The target is a bacterial beta-hydroxyacyl-ACP dehydratase, and the binder is a small designed protein of 89 residues.

Target sequence: MNLTRKQIGGLLKIPEKYIVIDKAMYDPDYPNDLKVFKLLDKDDIDFRSHIPDYLVYPDYAVGKIVNQGIRLLVCLLYPDLNDIPAGMIEHIKLRRLLYPNDEIRVFIKKWQDRSRIAKFEIGIENQKGILVYESTVYGTLIKKQDV

Starting binder, the first current lead: QDIEEDIEELLELMKKVGIKKIIIVEFPKEIIEEKSAKLIESILEEFLELKESEGNFVVVIMGYGTDEKEEKVKQEMIREVIEFLKKLQ

Here is the predicted structure of the unmutated complex.
């Protein structure tokens, strides 16, 4: 199924203006997989606030997209959780730079839990299908009563 | 011991020392050799500022990725962080 920015905001219970993802694709036949899409618009505030005159999309902005994607996948998998796990250990491999007007596809896979540890693998491709970013994110799932 | 066991050890050690998040960053050699030092410095400063603003310890380890034995390299980086944190206790 295809998820719009408005639908993503509804699932995450945050206003649409805080959604950094343009859309997502979720196939219930592959429940541990999520695809996320974003155009890195040349007028994006993140290009203007990182390094003056150096038009590279900043890693913290990529991190926001990835974390929001992980949160969305958790909401789809566990609709009864009140708290979305934050990544506690992140291993990131930066393969290529991202530039204005790049179109990225973010592939997020949740692996089967081992003990209390949730493991996510992330890959990002640009519009040419080139892998530009990889990460592994580890964290714990928080029950709604463990606020 | 395998990488998942090392991750469990690291998570427990993080609790003991009061660290909420650890970020390990790997760079390809080509990025560094192409005069990308500004980018690397900016990334490192960004993560260091995160530690100061939140009061949490954030470890940024700069390493070169390879196509061979990638899981072993990842595990070695995790072990390096574990040993570093043990020295802080």

Every structure, contact and outcome here is computed; no experiment has checked any of them, so they stand as model predictions.

The first variant combines three changes in the binder: I to L at position 3, I to A at position 22 and K to Q at position 74. It is predicted to be neutral, and the current lead stays. Position 3, in helix 1, only grazes the target's Y138 with either residue. A22, in strand 1, keeps the backbone hydrogen bonds to the target's M88 and E90. In helix 4, K74 lies against the target's H91 and hydrogen-bonds to T136; Q74 keeps H91 but bonds to Y138 instead. One polar partner replaces another, which may be why little changes.

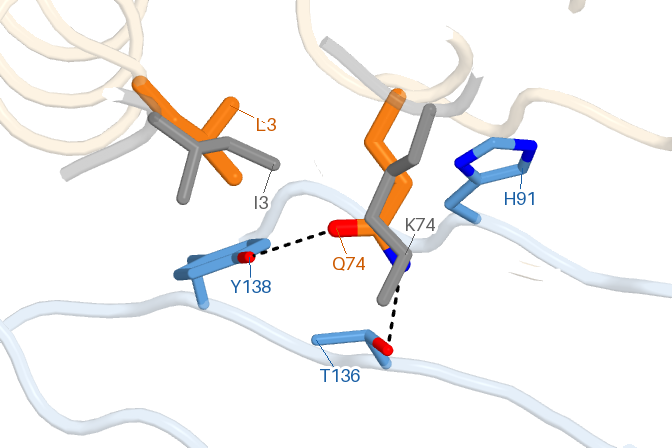
Close-up of K74Q and I3L, with the old side chains gray, the new ones orange and the target's H91, T136 and Y138 blue. Here and below, any dashes link polar atoms that lie close in one sampled model; only those that persist from model to model count as bonds in the text.

Next, I to L at position 3 is paired with K to Y at position 35. By the score, this variant is level with the current lead, which is retained. K35, in a loop, has no lasting contact. Y35 rests on the target's L97 and hydrogen-bonds to its backbone, a fit for a side chain both aromatic and polar. Binder L50 also gains contact with the target's Y60, but P28 loses R95, which may offset the gains.

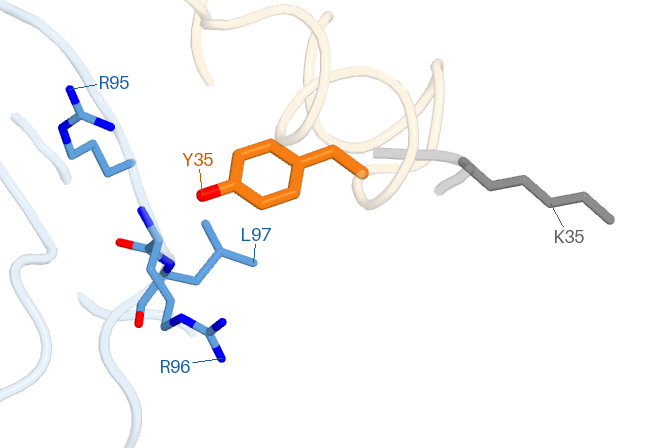
Close-up of K35Y, with the old binder laid onto the new pose and the target's R95, R96 and L97 drawn.

Four changes follow: D to S at position 2, E to M at position 4, I to V at position 7 and E to D at position 26. Together they are predicted to be tolerated, no better and no worse, so the lead is unchanged. D2 and E4 both form salt bridges with the target's R114, and E4 also reaches K119. S2 touches nothing steadily, while M4 turns to the target's Y138. V7 keeps I117 and Y138 but loses I89. In strand 1, D26 keeps its backbone pairing with I92 and L94 but loses H91, perhaps because it is shorter. Binder M77 gains H91. The lost charge pairs may be balanced by the new apolar contact.

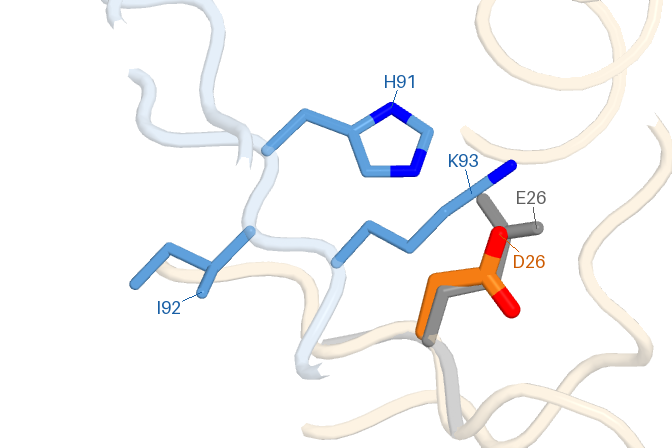
Close-up of E26D, with the target's H91, I92 and K93 drawn.

The next variant carries E to W at position 5, I to L at position 23 and D to P at position 67. Its predicted effect is neutral, and the current lead is kept. Position 5, in helix 1, has no steady contact before or after. L23, in strand 1, settles against the target's E90, which I23 only brushes. D67, in a loop, has a marginal touch on R95 that P67 loses. Little of the interface is altered, in keeping with the result.

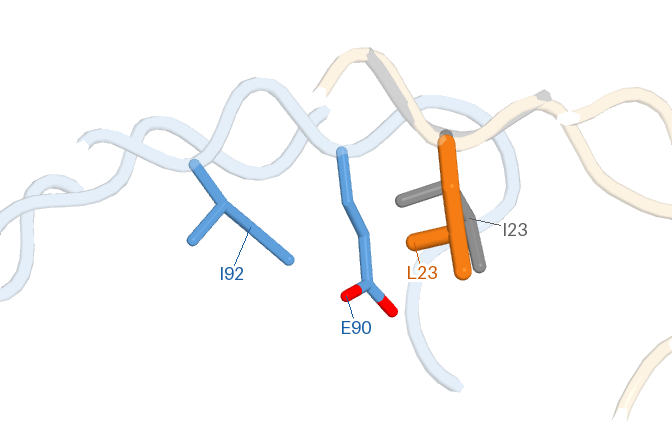
Close-up of I23L, with the target's E90 and I92 drawn.

Two conservative changes come next: E to D at position 4 and I to V at position 24. The pair is predicted to be tolerated, with no real gain, and the lead stands. D4 keeps the salt bridge with the target's R114 but loses the one with K119, plausibly because its side chain is shorter. V24, in strand 1, preserves both the backbone pairing with E90 and I92 and the contact with H91.

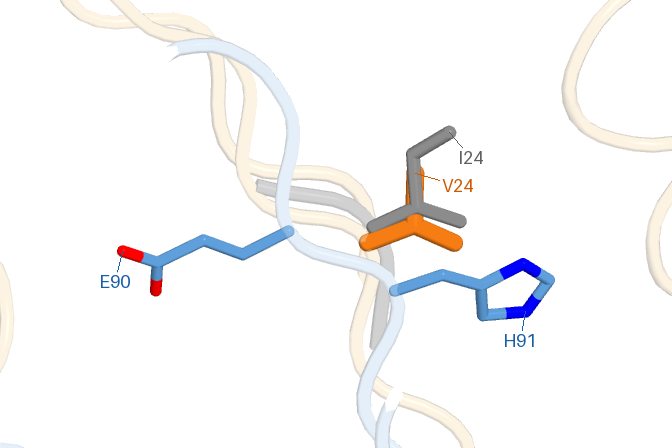
Close-up of I24V, with the target's E90 and H91 drawn.

This variant joins E to D at position 12, I to N at position 22 and E to V at position 46. It is far inferior by the score and is dropped. In the lead, E12 has no steady contact, I22 pairs through its backbone with the target's M88 and E90, and E46, in helix 3, lies on Y60. The model finds no dependable placement for the variant, so its contacts cannot be compared. A polar N in place of an apolar strand residue is one possible cause, but the three changes are not separated.

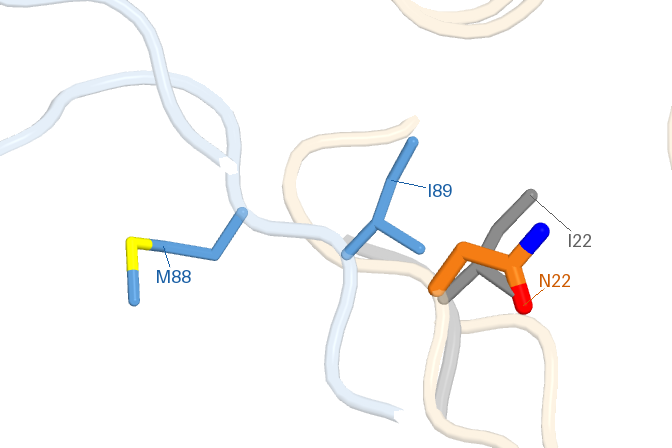
Close-up of I22N, with the target's M88 and I89 drawn.

Now I to F at position 7, E to Q at position 8, I to G at position 31 and L to A at position 39 are combined. The set is predicted to be deleterious, and the lead remains. F7 and Q8 keep their predecessors' contacts in helix 1: I89, I117 and Y138 for the first, I117 for the second. A39, in helix 3, still meets the target's Y54, though with less side chain. In helix 2, G31 has no side chain to cover R95, and that contact disappears. Binder K21 also loses its packing on E90, while M77 gains H91. Lost apolar bulk at 31 and 39 may contribute.

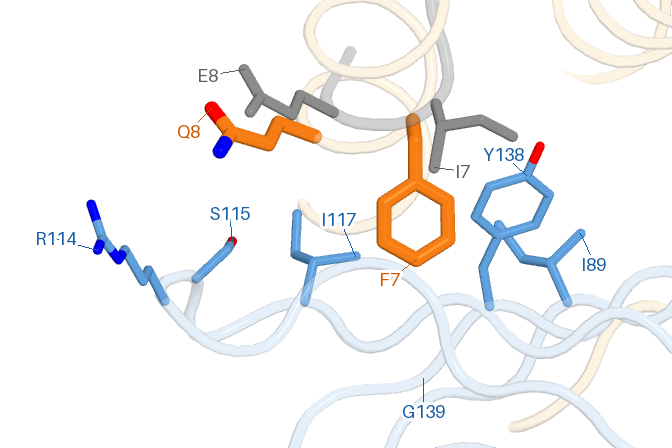
Close-up of I7F and E8Q, with the target's I89, R114, S115, I117, Y138 and G139 drawn.

The following variant has I to A at position 22 and D to G at position 67. It is predicted to be neutral, leaving the lead in place. A22 again keeps the backbone hydrogen bonds to M88 and E90, which do not rely on the side chain. G67 gives up only D67's faint touch on the target's R95.

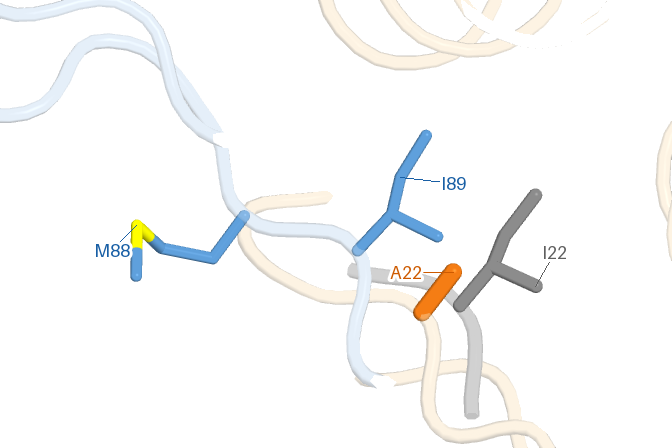
Close-up of I22A, with the target's M88 and I89 drawn.

Here E to F at position 46 accompanies K to N at position 74. By the score the result is about equal to the lead, which is not replaced. F46 covers both D59 and Y60 of the target, where E46 covers Y60 alone. N74 holds H91 and hydrogen-bonds to it, but loses T136. Nearby, binder K38 takes up contact with Y54 as L39 loses it. These exchanges may roughly cancel.

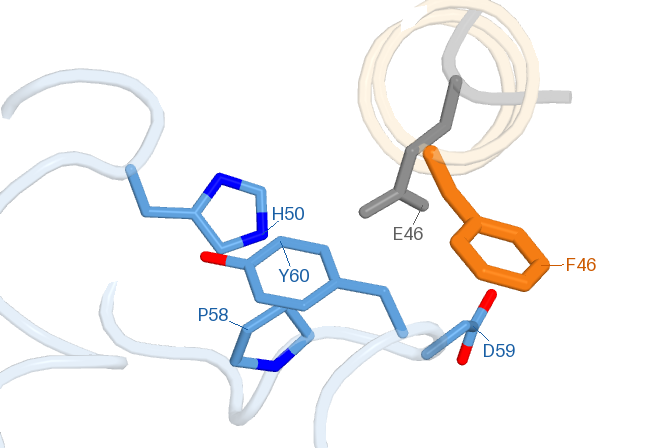
Close-up of E46F, with the target's H50, P58, D59 and Y60 drawn.

The next four changes are K to N at position 15, I to E at position 31, K to Y at position 35 and M to K at position 77. This variant is predicted to strengthen binding and becomes the current lead, carrying all four forward. K15, in helix 1, sits near the target's R116, a like charge; N15 removes that clash and makes no steady contact. Y35 now lies on Y54 and L97. E31 merely skims R95 and R96, a weaker contact than I31's, and K77 loses a slight touch on H91. Relief of repulsion and the new aromatic contact are both plausible sources of the gain, but neither is isolated.

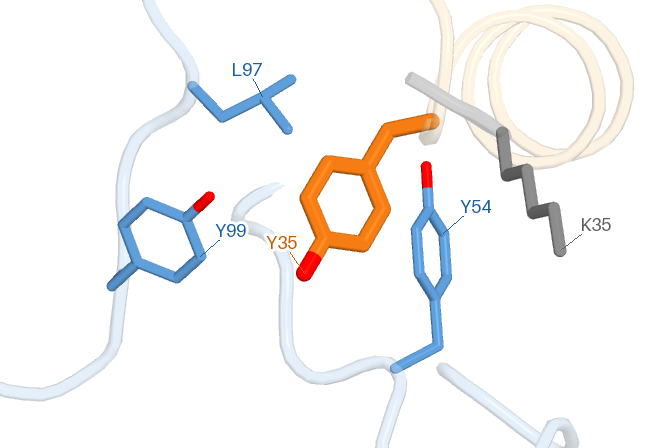
Close-up of K35Y, with the old binder laid onto the new pose and the target's Y54, L97 and Y99 drawn.

On this new lead, M to W at position 14, V to Q at position 25, Y to F at position 35 and K to W at position 74 are introduced together. They are predicted to be severely damaging, and the lead is kept. Before the changes, M14 covers the target's I89, V25 covers L94, Y35 meets Y54 and L97, and K74 meets H91. Afterward no trustworthy pose emerges. Two bulky W residues and a polar Q at an apolar contact may be poorly accommodated, though no single change can be blamed.

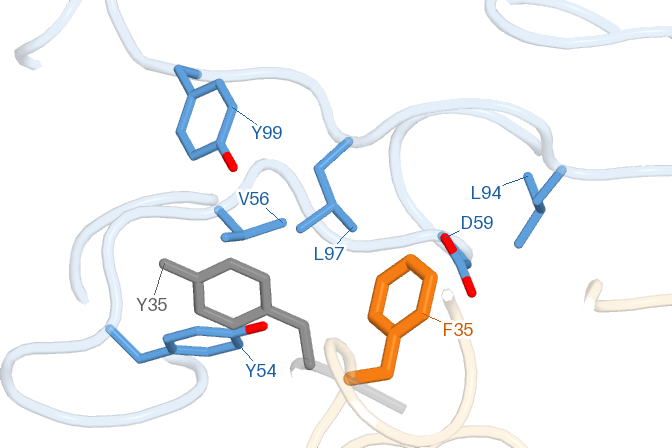
Close-up of Y35F, with the target's Y54, V56, D59, L94, L97 and Y99 drawn.

Two E residues are then tried, M to E at position 62 and Y to E at position 64. The variant is predicted to weaken binding and is not adopted. Position 62, in strand 2, has no steady target contact either way. Y64, in a loop, rests on the target's K93, and E64 makes no steady contact there despite its opposite charge. The lost aromatic packing may matter, but an effect of position 62 cannot be excluded.

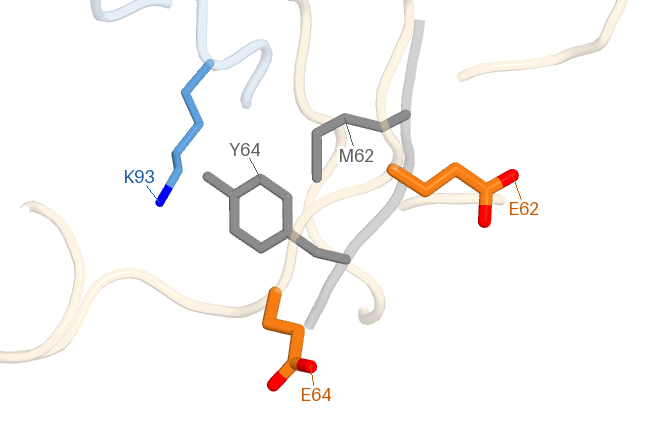
Close-up of Y64E and M62E, with the target's K93 drawn.

The next variant makes E to F at position 31 and K to Q at position 74. It is superior by the score and becomes the current lead with both changes. F31 spreads over L94, R95, R96 and L97, where E31 has only marginal contact. Its large aromatic surface probably suits this mixed patch of apolar and arginine side chains. Q74 still packs on H91. Around them, binder E34 forms a salt bridge with R96, Y35 hydrogen-bonds to the backbone of L97, and F47 reaches D59. The change at 31 brings the larger direct gain in contact, but the two are not tested apart.

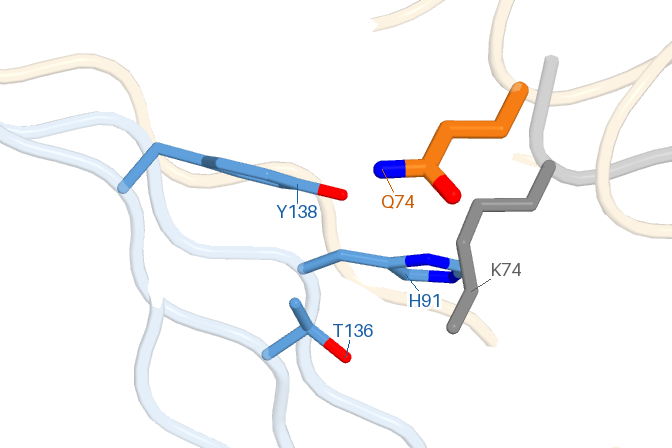
Close-up of K74Q, with the target's H91, T136 and Y138 drawn.

Against this lead, I to K at position 24, F to E at position 31 and Q to R at position 74 are combined. The outcome is predicted to be strongly deleterious, so none is retained. K24 keeps the backbone pairing with E90 and I92 and its contact with H91. E31 and R74, however, lose all steady contact, and the binder shifts in its pose. The E34 salt bridge and the Y35 hydrogen bond go too, while V25 gains I92 and L39 trades L97 for D59. Losing the aromatic surface at 31 is a likely contributor, not a proven one.

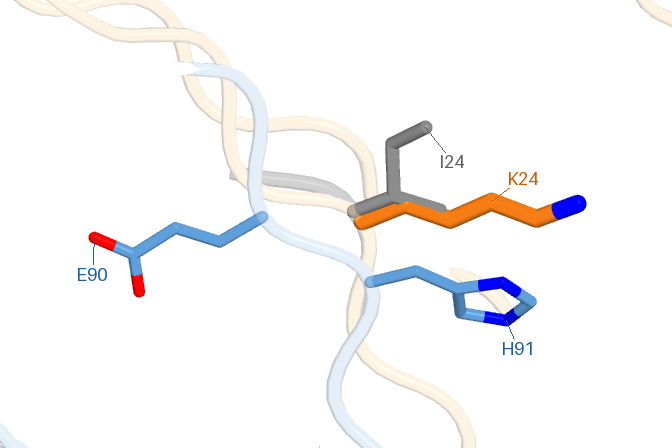
Close-up of I24K, with the target's E90 and H91 drawn.

Three changes follow: E to M at position 4, E to R at position 34 and S to R at position 53. They are predicted to be advantageous, and the lead now includes all three. M4 touches I117 and Y138 as well as R114, where E4 has R114 alone; a flexible apolar side chain plausibly suits that mixed surface. R34 gives up the salt bridge with the target's R96 and lies against this like-charged residue instead, so the gain comes despite an apparent cost. R53 has no steady contact, and Q74 gains Y138.

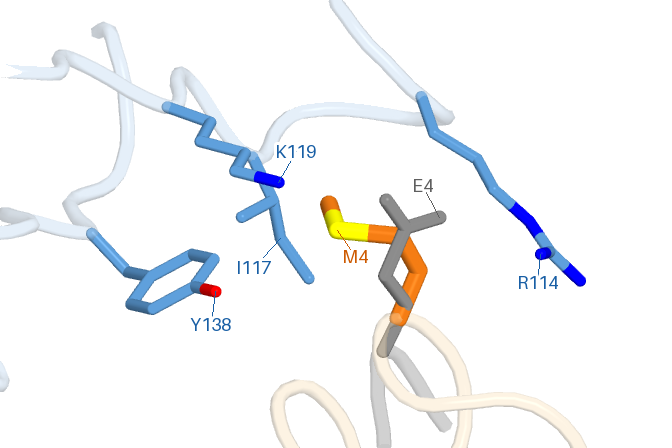
Close-up of E4M, with the target's R114, I117, K119 and Y138 drawn.

Strand 1 is then altered by I to F at position 22, V to I at position 25 and E to Q at position 26, along with I to T at position 43 in helix 3. The variant is far inferior by the score, and the lead holds. F22 keeps its backbone pairing and adds I89. I25 moves from L94 to I92, Q26 retains every contact of E26, and T43 has the same marginal touches as I43. Q74 loses Y138. These modest differences do not explain so large a loss.

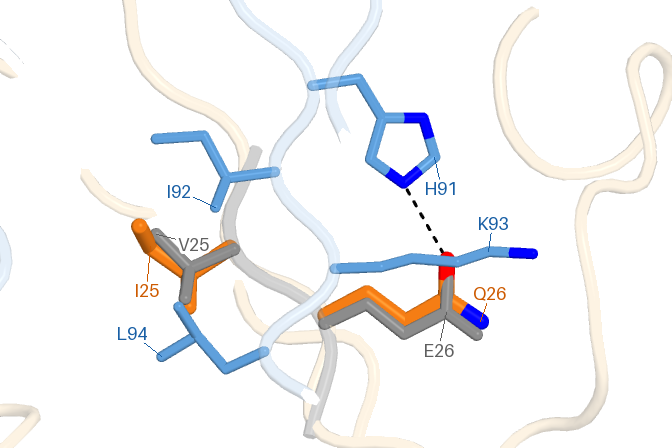
Close-up of E26Q and V25I, with the target's H91, I92, K93 and L94 drawn.

Another variant brings D to S at position 2, E to D at position 5, K to G at position 20 and P to D at position 28. It is predicted to be damaging, and the current lead is unchanged. S2 replaces a salt bridge to R114 with a hydrogen bond, whereas D5 keeps its own salt bridge there. G20 gains a backbone hydrogen bond with M88. D28 barely meets K93 and L94, which P28 covers well, and I7 loses I117. Less apolar contact at 28 may contribute to the decline.

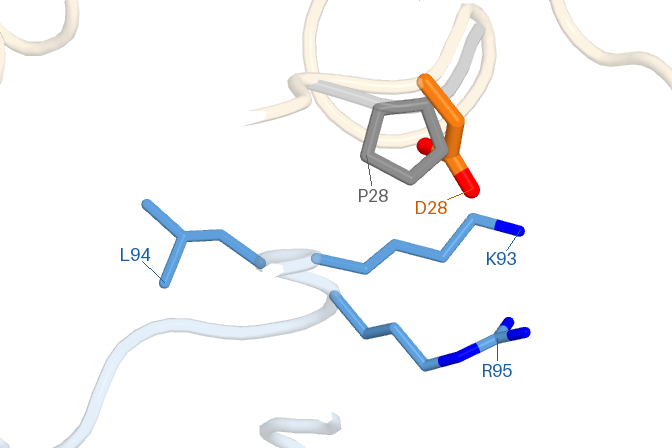
Close-up of P28D, with the target's K93, L94 and R95 drawn.

The overall best is the variant with M4, R34 and R53, which is predicted to be far superior to the starting binder: QDIMEDIEELLELMNKVGIKKIIIVEFPKEFIERYSAKLIESILEEFLELKEREGNFVVVIMGYGTDEKEEKVQQEKIREVIEFLKKLQ

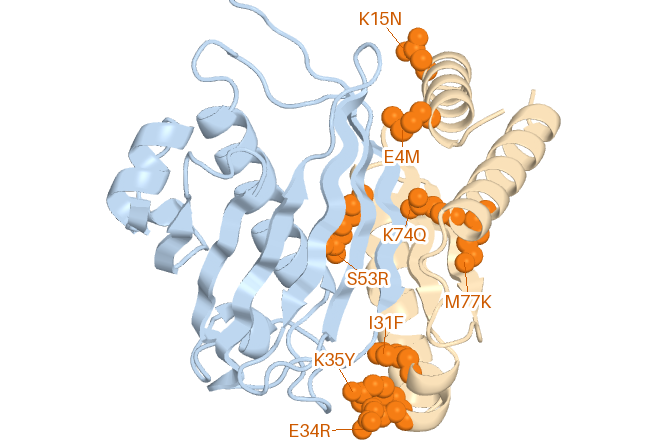
The whole complex, with the target pale blue, the binder pale orange and the side chains that differ from the start shown as orange spheres.

For this target, the predictions favor a binder strand that pairs by its backbone with M88, E90, I92 and L94. Positions 22, 24 and 26 do this. A at 22 and V at 24 are tolerated, while N or F at 22 and K at 24 appear only in failing combinations, so their own effects remain unsettled. Beside the strand, helix 1 offers I7, L10, L11 and M14 to the apolar I89 and I117, and apolar side chains look suitable there. M4 extends that surface toward Y138, though M at this position is neutral in one combination and part of a gain in another. Near R114, acidic residues at 2 and 5 supply matching charge, but the loss of D2's charge is tolerated once.

Around L94 to L97, the predictions favor broad aromatic contact from F31 and Y35. E at 31 appears in both a gain and a heavy loss, so its neighbors matter. At 74, a medium-sized polar residue such as Q, K or N seems adequate for H91 and the nearby T136 and Y138; W and R occur there only in poor combinations. The cautions are to avoid stripping apolar or aromatic cover from L94 and K93, and to avoid placing a positive charge near R116 without compensating contact. R34 beside R96 shows that a like charge is not always predicted to be harmful.